Side-chain changes in a nanobody modelled against a Carnobacterium LURP-one-related/scramblase family protein

The surface covered by the starting nanobody (VHH) combined an acidic patch, a stretch of hydrophobic helix with neighbouring strands, and a loop bearing an exposed tryptophan. It belonged to a LURP-one-related/scramblase family protein from Carnobacterium, of which the sequence below may be a single domain. All structures and outcomes described here were computed, and none came from a binding measurement.

Target sequence: MSIGDKVHIYDHNEEEILSIEEKKIGFSPKYNIYQKGEKIAAVKQIKNLVAPDYEIEKVNWKIKGDVEEEDYEIKAGFNEIASFKKKWFSYGDSYVLDIKEEKDALLTLGIVIAIWGLQLD

Starting nanobody sequence: DVQLQESGGGSVQAGGSLTLSCTASGLTRYIKHMGWYRQAPGKERELIATISRSGRAKYKDSVQGRFIITRDNTGDNTKSTVTLQMNRLKPEDTAVYYCNTKRGFLGGNTWGQGTRVTVSS

Predicted complex (target, then binder):
């Protein structure tokens, strides 16, 4: 995926269930997350001296942890929504996205994809 | 769009040292992780060391303390070089060593051609 690209996710009937699209704004790079044409959230990157931070818009979820090292979680207040980790295995590494409740799965997937896109900028 | 050139292999007696080098060229600014895998005869390829863009290294337990991975991203991100300094080599380190680059969660992998290392008793 290059800068400015869109990611589209389809169900088994080839209907689009999610799209994640970069919004090119000079100060605040961000990705919008759409479900069936409706914007349901966005993720923006906030530059700072040490490392970028990431904010989720339109929902009150927070990203905690080390996004640069691909070891972070998504929380709503005290409740964990999901965690994303790069795990070491003897034959290689893999990524694990652990989503606590099914109802949060699509939005969480969109957020993780948006974060990945923002890291490519 | 990324090309890898590996060097530094060869034969050495047990207790010796070798340095492997891998230079990535092309669209290297998007490389998030670089690393080294190895494959001994009759065995599966295994991940032995990785290094993030920020320089954080991780190692397989059996090489921890003997191998040192470093990454040089100086310049304008048109070239990235990763090295693997291999010290106190043992016959069990005999393998073909492969350089690998990865663009993160959804990114693809690029593999080097492989560099043979032989450690004799």
């Amino acid at each position: 995926m290059s800068i400015g690209d869109k990611v589209h996710i389809y169900d088994h009937n080839e209907e689009e269930i999610l799209s994640i699209e970069e919004k090119k704004i000079g100060f605040s790079p961000k990705y919008n997350i759409y479900q069936k044409g409706e914007k349901i959230a966005a993720v923006k990157q906030i530059k700072n001296l040490v490392a970028p931070d990431y904010e989720i818009e339109k929902v009150n979820w927070k990203i905690k942890g080390d996004v640069e090292e691909e070891d972070y979680e998504i929380k709503a207040g005290f409740n964990e929504i999901a965690s994303f980790k790069k795990k070491w295995f003897s034959y290689g590494d893999s990524y694990v996205l652990d989503i606590k409740e099914e109802k949060d799965a699509l939005l969480t997937l969109g957020i993780v994809i948006a974060i990945w896109g923002l890291q490519l900028d | 769009d990324v090309q890898l050139q590996e060097s530094g292999g060869g034969s050495v007696q047990a207790g010796g040292s070798l340095t492997l080098s891998c230079t990535a060229s092309g669209l290297t600014r998007y490389i998030k992780h670089m690393g080294w895998y190895r494959q001994a005869p009759g065995k599966e390829r295994e991940l032995i060391a990785t290094i993030s863009r920020s320089g954080r290294a991780k190692y397989k337990d059996s090489v921890q303390g003997r191998f040192i991975i470093t990454r040089d991203n100086t310049g304008d991100n048109t070239k990235s070089t990763v090295t693997l300094q291999m010290n106190r080599l043992k016959p069990e380190d005999t393998a073909v060593y492969y350089c690998n680059t990865k663009r993160g969660f959804l990114g693809g992998n690029t593999w080097g051609q492989g560099t043979r290392v032989t450690v004799s008793s």

Residues were numbered sequentially along each chain, without an antibody numbering scheme. In the starting model, the binder's CDR1 and CDR2 met the acidic patch, target Glu68, Glu69 and Glu70. CDR3 lay against target Phe84 and Tyr95 on the strands and Val112, Ile113 and Trp116 on the helix, while framework residues covered the loop from target Trp88 to Asp93. Each mutant was compared with the parent sequence, meaning the best design up to that point.

Mutant 1. Arg56→Lys and Tyr59→Ile in CDR2, together with Phe105→Arg in CDR3, likely disfavored complex formation to a large degree. In the parent, binder Arg56 rested against target Glu69, Tyr59 only grazed target Trp88, and Phe105 sat among target Phe84, Tyr95, Val112 and Trp116. The mutant could not be placed on the target with confidence. Putting a charged guanidinium group in that hydrophobic cluster was the most plausible cause, although the three changes were not separated. None was kept.

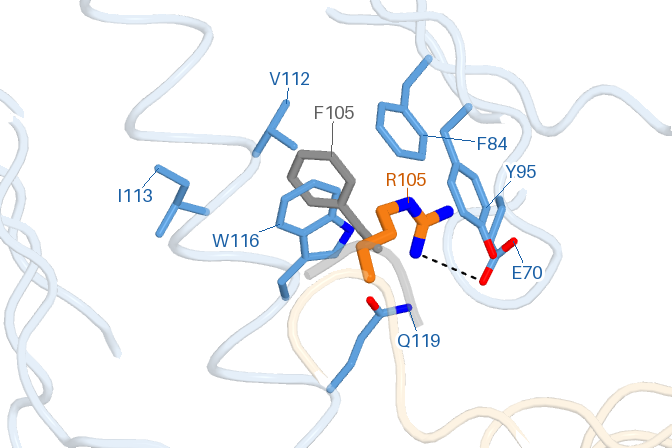
Phe105→Arg near target Phe84, Tyr95, Val112 and Trp116, with the old side chain in gray, the new one in orange and target residues in blue. Here and below, any dashes link polar atoms that lie close in one sampled model; the discussion ignores those that don't recur across predictions.

Mutant 2. The CDR2 changes Ser52→Leu, Arg56→Leu and Tyr59→Phe were evaluated together, and this binder was predicted to bind more weakly than the parent sequence. No reliable model of the complex emerged. Binder Ser52 had formed a hydrogen bond to target Glu69, with Arg56 lying against the same residue, whereas Tyr59 had hardly reached target Trp88. Leucines offer a carboxylate neither a hydrogen bond nor a countercharge, which may explain the loss, though no single change could be blamed. The parent was retained.

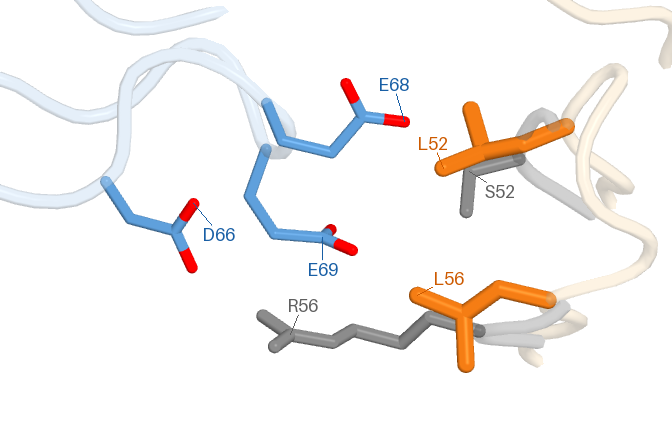
Ser52→Leu and Arg56→Leu beside target Asp66, Glu68 and Glu69.

Mutant 3. Asn109→Arg in CDR3 likely made the nanobody a tighter binder than the parent sequence. The asparagine had no persistent contact with the target, but the longer, positively charged arginine formed a salt bridge with target Asp93. Binder Lys102 gave up its own bridge to that aspartate, and the backbone of binder Phe105 gained a hydrogen bond to target Tyr95. Arginine may have been the better-placed partner for Asp93, allowing CDR3 to settle more closely. This mutant became the parent sequence.

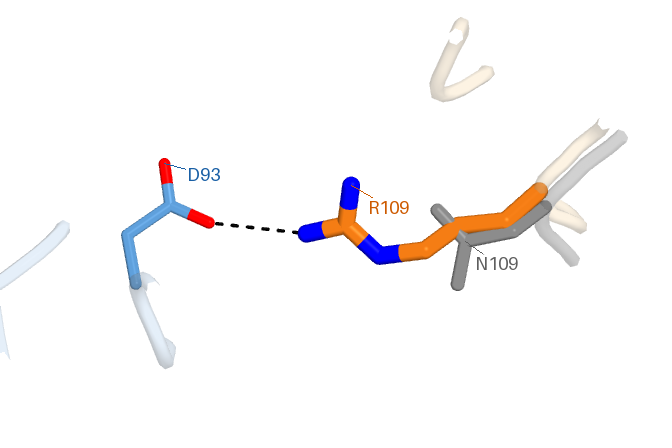
Asn109→Arg with target Asp93.

Mutant 4. Phe105→Leu in CDR3 likely left complex formation essentially unaffected. Leucine touched the same target residues as phenylalanine, namely Phe84, Tyr95, Val112 and Trp116. The backbone hydrogen bonds from this position to target Glu70 and Tyr95 disappeared, while binder Leu106 picked up a contact with target Val7. Taken with the arginine in mutant 1, this suggested that the site called for hydrophobic bulk but not necessarily an aromatic ring. Phe105 was kept.

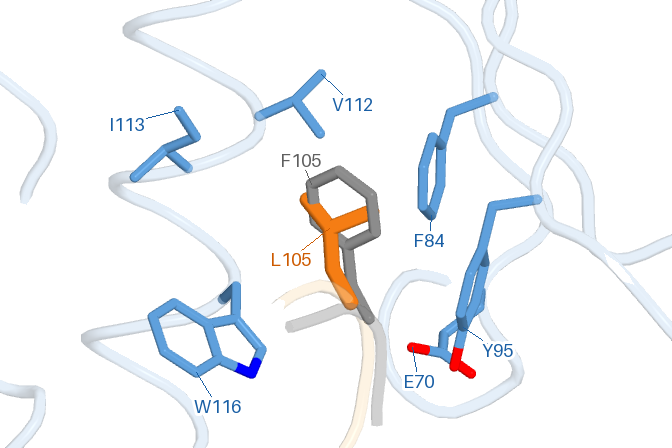
Phe105→Leu among target Phe84, Tyr95, Val112 and Trp116.

Mutant 5. With Tyr30→Pro in CDR1, the binder was predicted to bind far more weakly than the parent sequence. The tyrosine had leaned on target Leu120, near the end of the helix, and the proline mutant had no dependable bound position. Proline restricts the backbone and lacks an amide hydrogen, so it may have distorted CDR1 well beyond this one contact. The change was discarded.

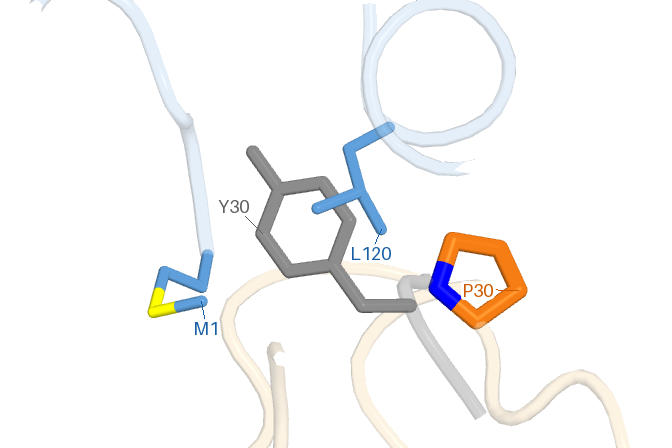
Tyr30→Pro, laid onto the earlier design's pose, near target Met1 and Leu120.

Mutant 6. Tyr30→Arg likely made the binder neither tighter nor looser than the parent sequence. The tyrosine's contact with target Leu120 was exchanged for a hydrogen bond from the arginine to that residue's backbone. The aromatic ring therefore appeared dispensable, which supported a backbone explanation for the proline result. The parent was unchanged.

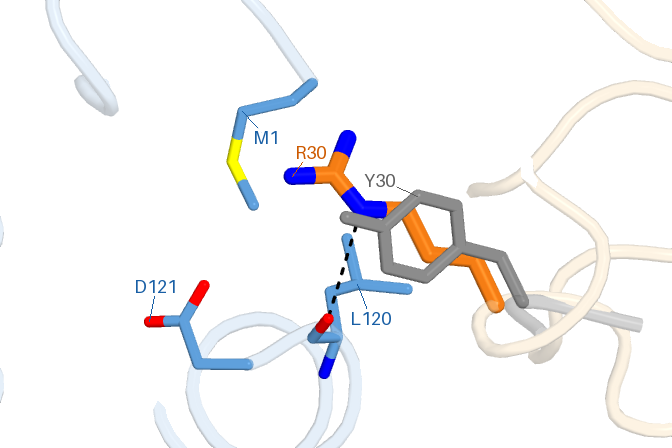
Tyr30→Arg near target Met1, Leu120 and Asp121.

Mutant 7. Leu106→Tyr in CDR3 likely disfavored complex formation strongly. Binder Leu106 had fitted against target Ile113 and Trp116 on the helix, and with tyrosine the modelled placement of the nanobody became uncertain. A longer, rigid ring ending in a hydroxyl probably could not occupy the space that suited a branched aliphatic side chain. Leu106 was retained.

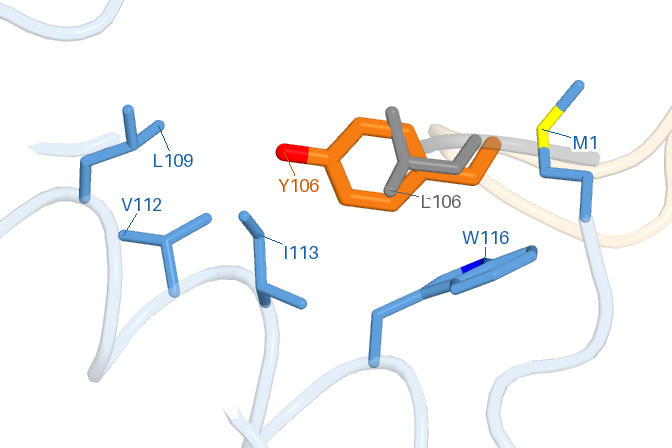
Leu106→Tyr beside target Leu109, Val112, Ile113 and Trp116.

Mutant 8. Gly104→His in CDR3 gave a binder expected to bind much more weakly than the parent sequence. The glycine had made only glancing contact with target Glu70, Tyr95 and Trp116, yet the mutant yielded no convincing complex. Light contact at a glycine need not mean spare room: the imidazole may have collided with these residues, or the loop may have needed backbone angles that glycine adopts most readily. The change was not kept.

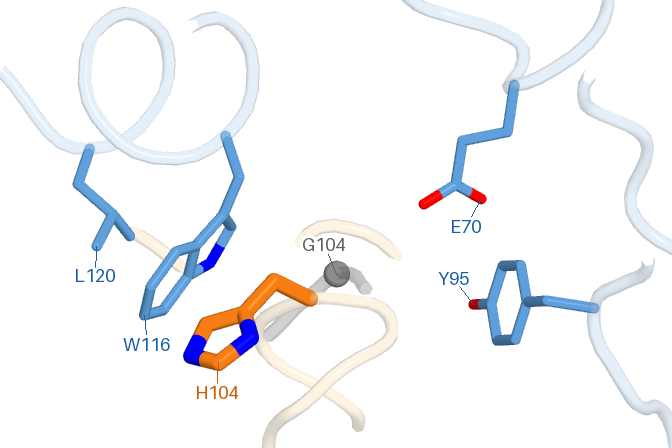
Gly104→His with target Glu70, Tyr95, Trp116 and Leu120.

Mutant 9. Gly104→Arg likely made the nanobody a far looser binder than the parent sequence. Again no trustworthy arrangement of the two proteins was found. Although arginine is flexible and could in principle pair with nearby target Glu70, it fared as poorly as histidine, pointing to a limit on space or loop shape that a favorable charge could not overcome. Gly104 stayed.

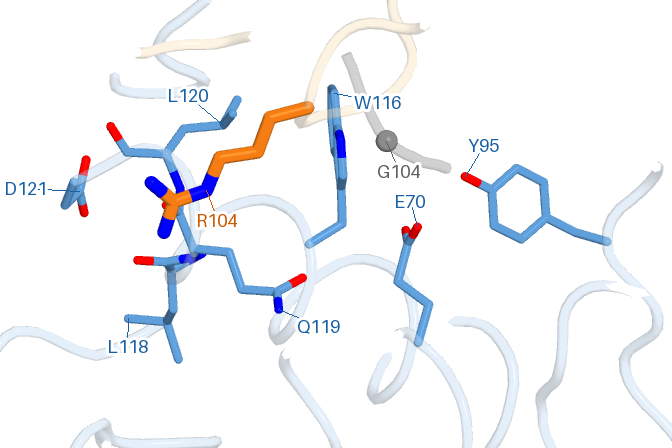
Gly104→Arg, laid onto the earlier design's pose, near target Glu70, Tyr95, Trp116 and Leu120.

Mutant 10. Ser52→Ala in CDR2 likely disfavored complex formation. The serine's hydrogen bond to target Glu69 was reduced to a faint touch, and binder Lys32 no longer lay against target Glu70. Since alanine differs from serine only in lacking the hydroxyl, that group appeared to help secure CDR2 on the acidic patch, consistent with the result for leucine in mutant 2. Ser52 was kept.

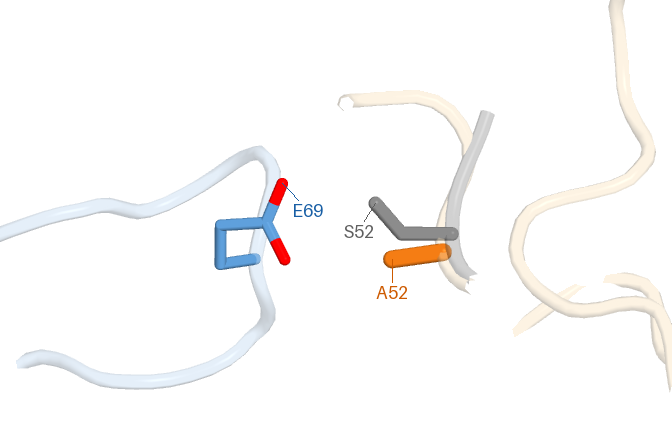
Ser52→Ala next to target Glu69.

Mutant 11. Tyr30→Asn and Lys32→Leu in CDR1 were evaluated with Arg56→Lys in CDR2, and this binder was predicted to bind more strongly than the parent sequence. Binder Asn30 still touched target Leu120, and Lys56 still touched target Glu69. Lys32 had formed a salt bridge and a hydrogen bond with target Glu68 and had contacted Glu70, whereas Leu32 rested on target Gln119. Binder Arg53 took over the bridge to Glu68 and also bonded to the backbone of Gln119. CDR1 may thus have gained nonpolar contact with the helix without leaving Glu68 unpaired, but the gain could not be assigned to one change. The presence of Lys56 made that change a less likely culprit in mutant 1. All three were carried forward.

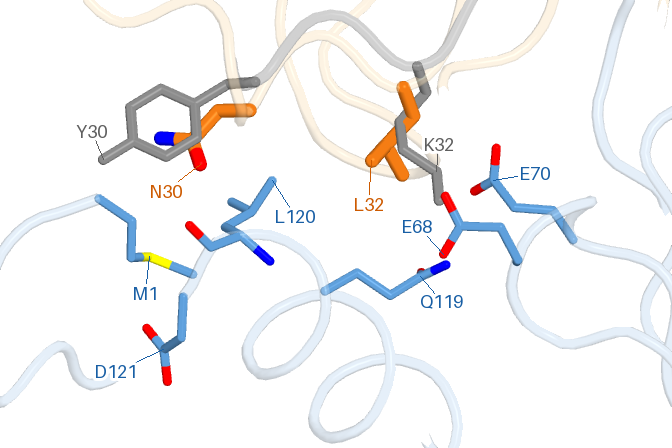
Tyr30→Asn and Lys32→Leu near target Glu68, Glu70, Gln119 and Leu120.

Mutant 12. Ala57→Thr in CDR2 likely left the binder about as tight as the parent sequence. Neither residue made lasting contact with the target, so the added hydroxyl and methyl groups presumably had nothing there to engage or obstruct. Ala57 was retained.

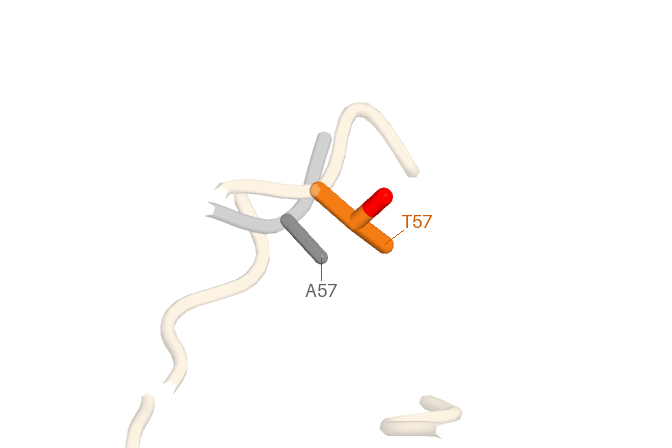
Ala57→Thr, with no target residue close enough to be drawn.

Mutant 13. Lys102→Tyr in CDR3 likely favored complex formation. Since losing its salt bridge in mutant 3, the lysine had merely brushed target Tyr95. The tyrosine lay against target Glu70, Lys86, Trp88 and Tyr95 and formed hydrogen bonds with Glu70 and Tyr95. Binder His33 shifted from target Glu70 and Lys86 to a hydrogen bond with Glu69 and contact with Trp88. In the framework, binder Glu44 reached target Tyr91, while binder Tyr37 left target Gly92. A ring with a polar tip seemed well matched to this partly aromatic, partly charged site, and removing a positive charge near target Lys86 may also have helped. This mutant became the parent sequence.

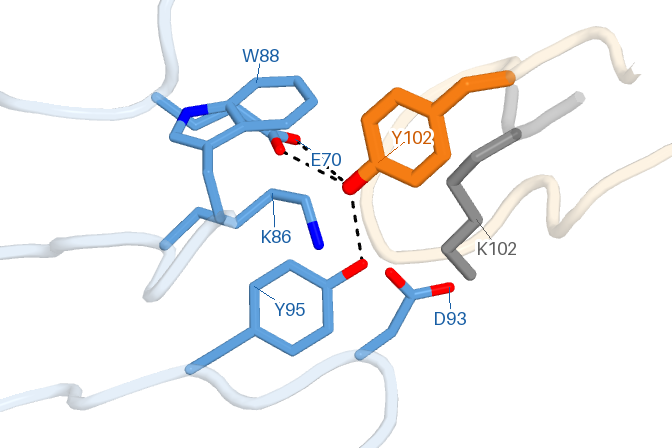
Lys102→Tyr among target Glu70, Lys86, Trp88, Asp93 and Tyr95.

Mutant 14. The Thr50→Ser binder, changed in CDR2, was predicted to bind about as strongly as the parent sequence. Threonine had pressed against target Trp88, which serine, lacking the methyl group, scarcely reached. Binder His33 moved its hydrogen bond from target Glu69 to the backbone of Glu68. The methyl contact apparently mattered little, perhaps because other binder residues also covered Trp88. Thr50 was kept.

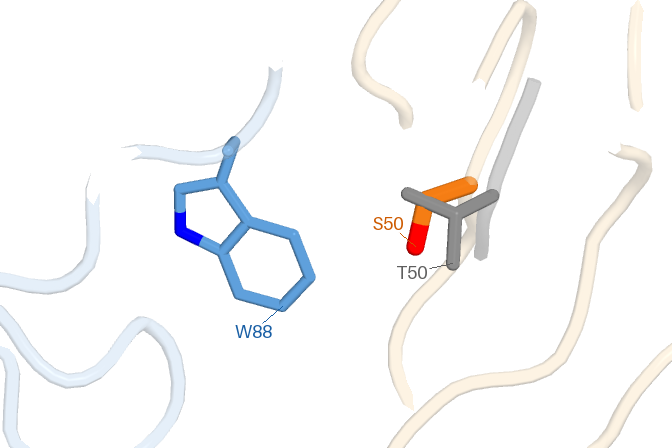
Thr50→Ser beside target Trp88.

Mutant 15. Gly104→Ser in CDR3 likely made the binder much looser than the parent sequence. Serine skimmed target Glu70 and Tyr95 as glycine had, but approached Gln119 and Leu120 in place of Trp116. Binder Leu32 lost its hold on target Gln119 and Leu120, Ser52 switched its hydrogen bond from target Glu68 to Glu69, and Arg53 regained a salt bridge with Glu68. These shifts alone did not explain so large a penalty. Together with the histidine and arginine results, they suggested that even a small side chain here disturbed the seating of the loop. The change was rejected.

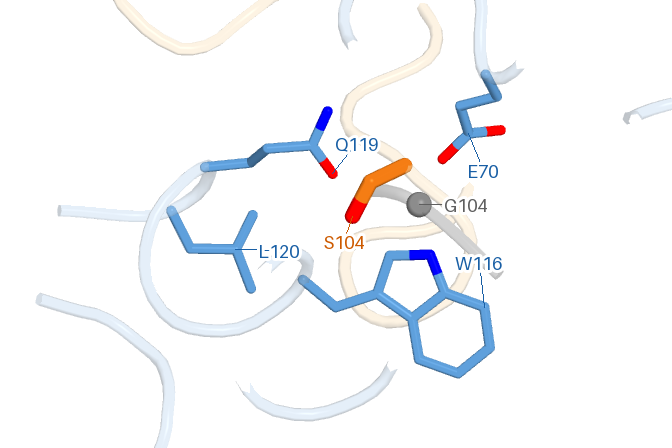
Gly104→Ser with target Glu70, Trp116, Gln119 and Leu120.

Mutant 16. Arg109→Gly in CDR3 likely disfavored complex formation. The arginine had bridged to target Asp93 while lying close to the like charge of target Lys86, and glycine made no stable contact. Hydrogen bonds from binder Ser52 to target Glu68 and from the Phe105 backbone to target Glu70 were also lost. As arginine outperformed both asparagine and glycine, its salt bridge appeared to outweigh any repulsion from Lys86. Arg109 was retained.

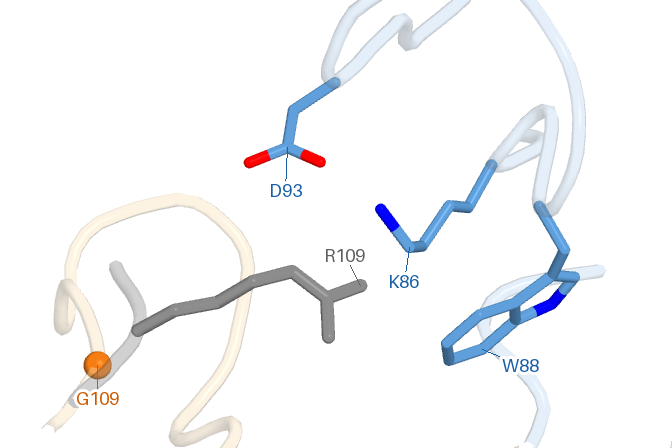
Arg109→Gly near target Lys86, Trp88 and Asp93.

Mutant 17. With Gly107→Ala in CDR3, the binder was expected to bind more weakly than the parent sequence. Glycine had lightly touched target Trp116, and alanine instead grazed Leu120. As in mutant 15, binder Leu32 parted from target Gln119 and Leu120, and Ser52 lost its bond to target Glu68. New contacts from binder Asn30 to the target Leu120 backbone, His33 to Glu69 and Arg53 to Glu68 evidently did not compensate. The added methyl may have altered how CDR3 sat on the helix. Gly107 was kept.

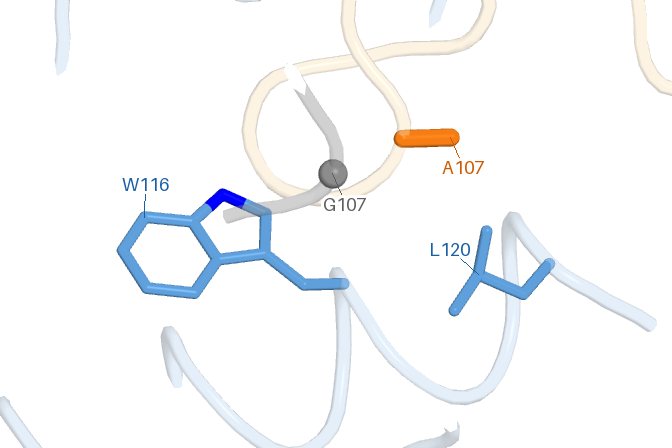
Gly107→Ala beside target Trp116 and Leu120.

The best design overall was mutant 13, carrying Tyr30→Asn, Lys32→Leu, Arg56→Lys, Lys102→Tyr and Asn109→Arg. It was predicted to bind far better than the starting nanobody, and its interface was modelled with confidence.

Final nanobody sequence: DVQLQESGGGSVQAGGSLTLSCTASGLTRNILHMGWYRQAPGKERELIATISRSGKAKYKDSVQGRFIITRDNTGDNTKSTVTLQMNRLKPEDTAVYYCNTYRGFLGGRTWGQGTRVTVSS

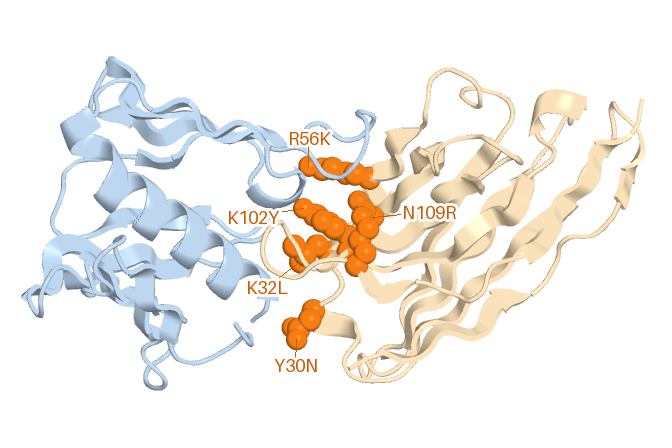
The whole final complex, with the target in pale blue, the binder in pale orange and the side chains that differ from the start as orange spheres.

The predictions favored a CDR3 that supplied hydrophobic side chains to the target's helix and strands: phenylalanine or leucine at binder position 105, against target Phe84, Tyr95, Val112 and Trp116, and leucine at 106, against Ile113 and Trp116. They also favored glycine at 104 and 107, tyrosine at 102 between target Glu70, Lys86, Trp88 and Tyr95, and arginine at 109 for target Asp93. At the acidic patch, polar and basic groups were preferred, notably the hydroxyl of binder Ser52. In the final model it joined Ser54 at target Glu68, while binder Lys56 and Lys58 paired with target Asp66 and Glu69, respectively. Binder Leu32 on target Gln119 and Leu120 was supported only as part of a combined change, and positions 30, 50 and 57 allowed some variation. The predictions argued against any of the side chains tried at 104, alanine at 107, tyrosine at 106, proline at 30, and loss of the Ser52 hydroxyl or the Arg109 side chain. With less certainty, they also argued against placing a charge at 105.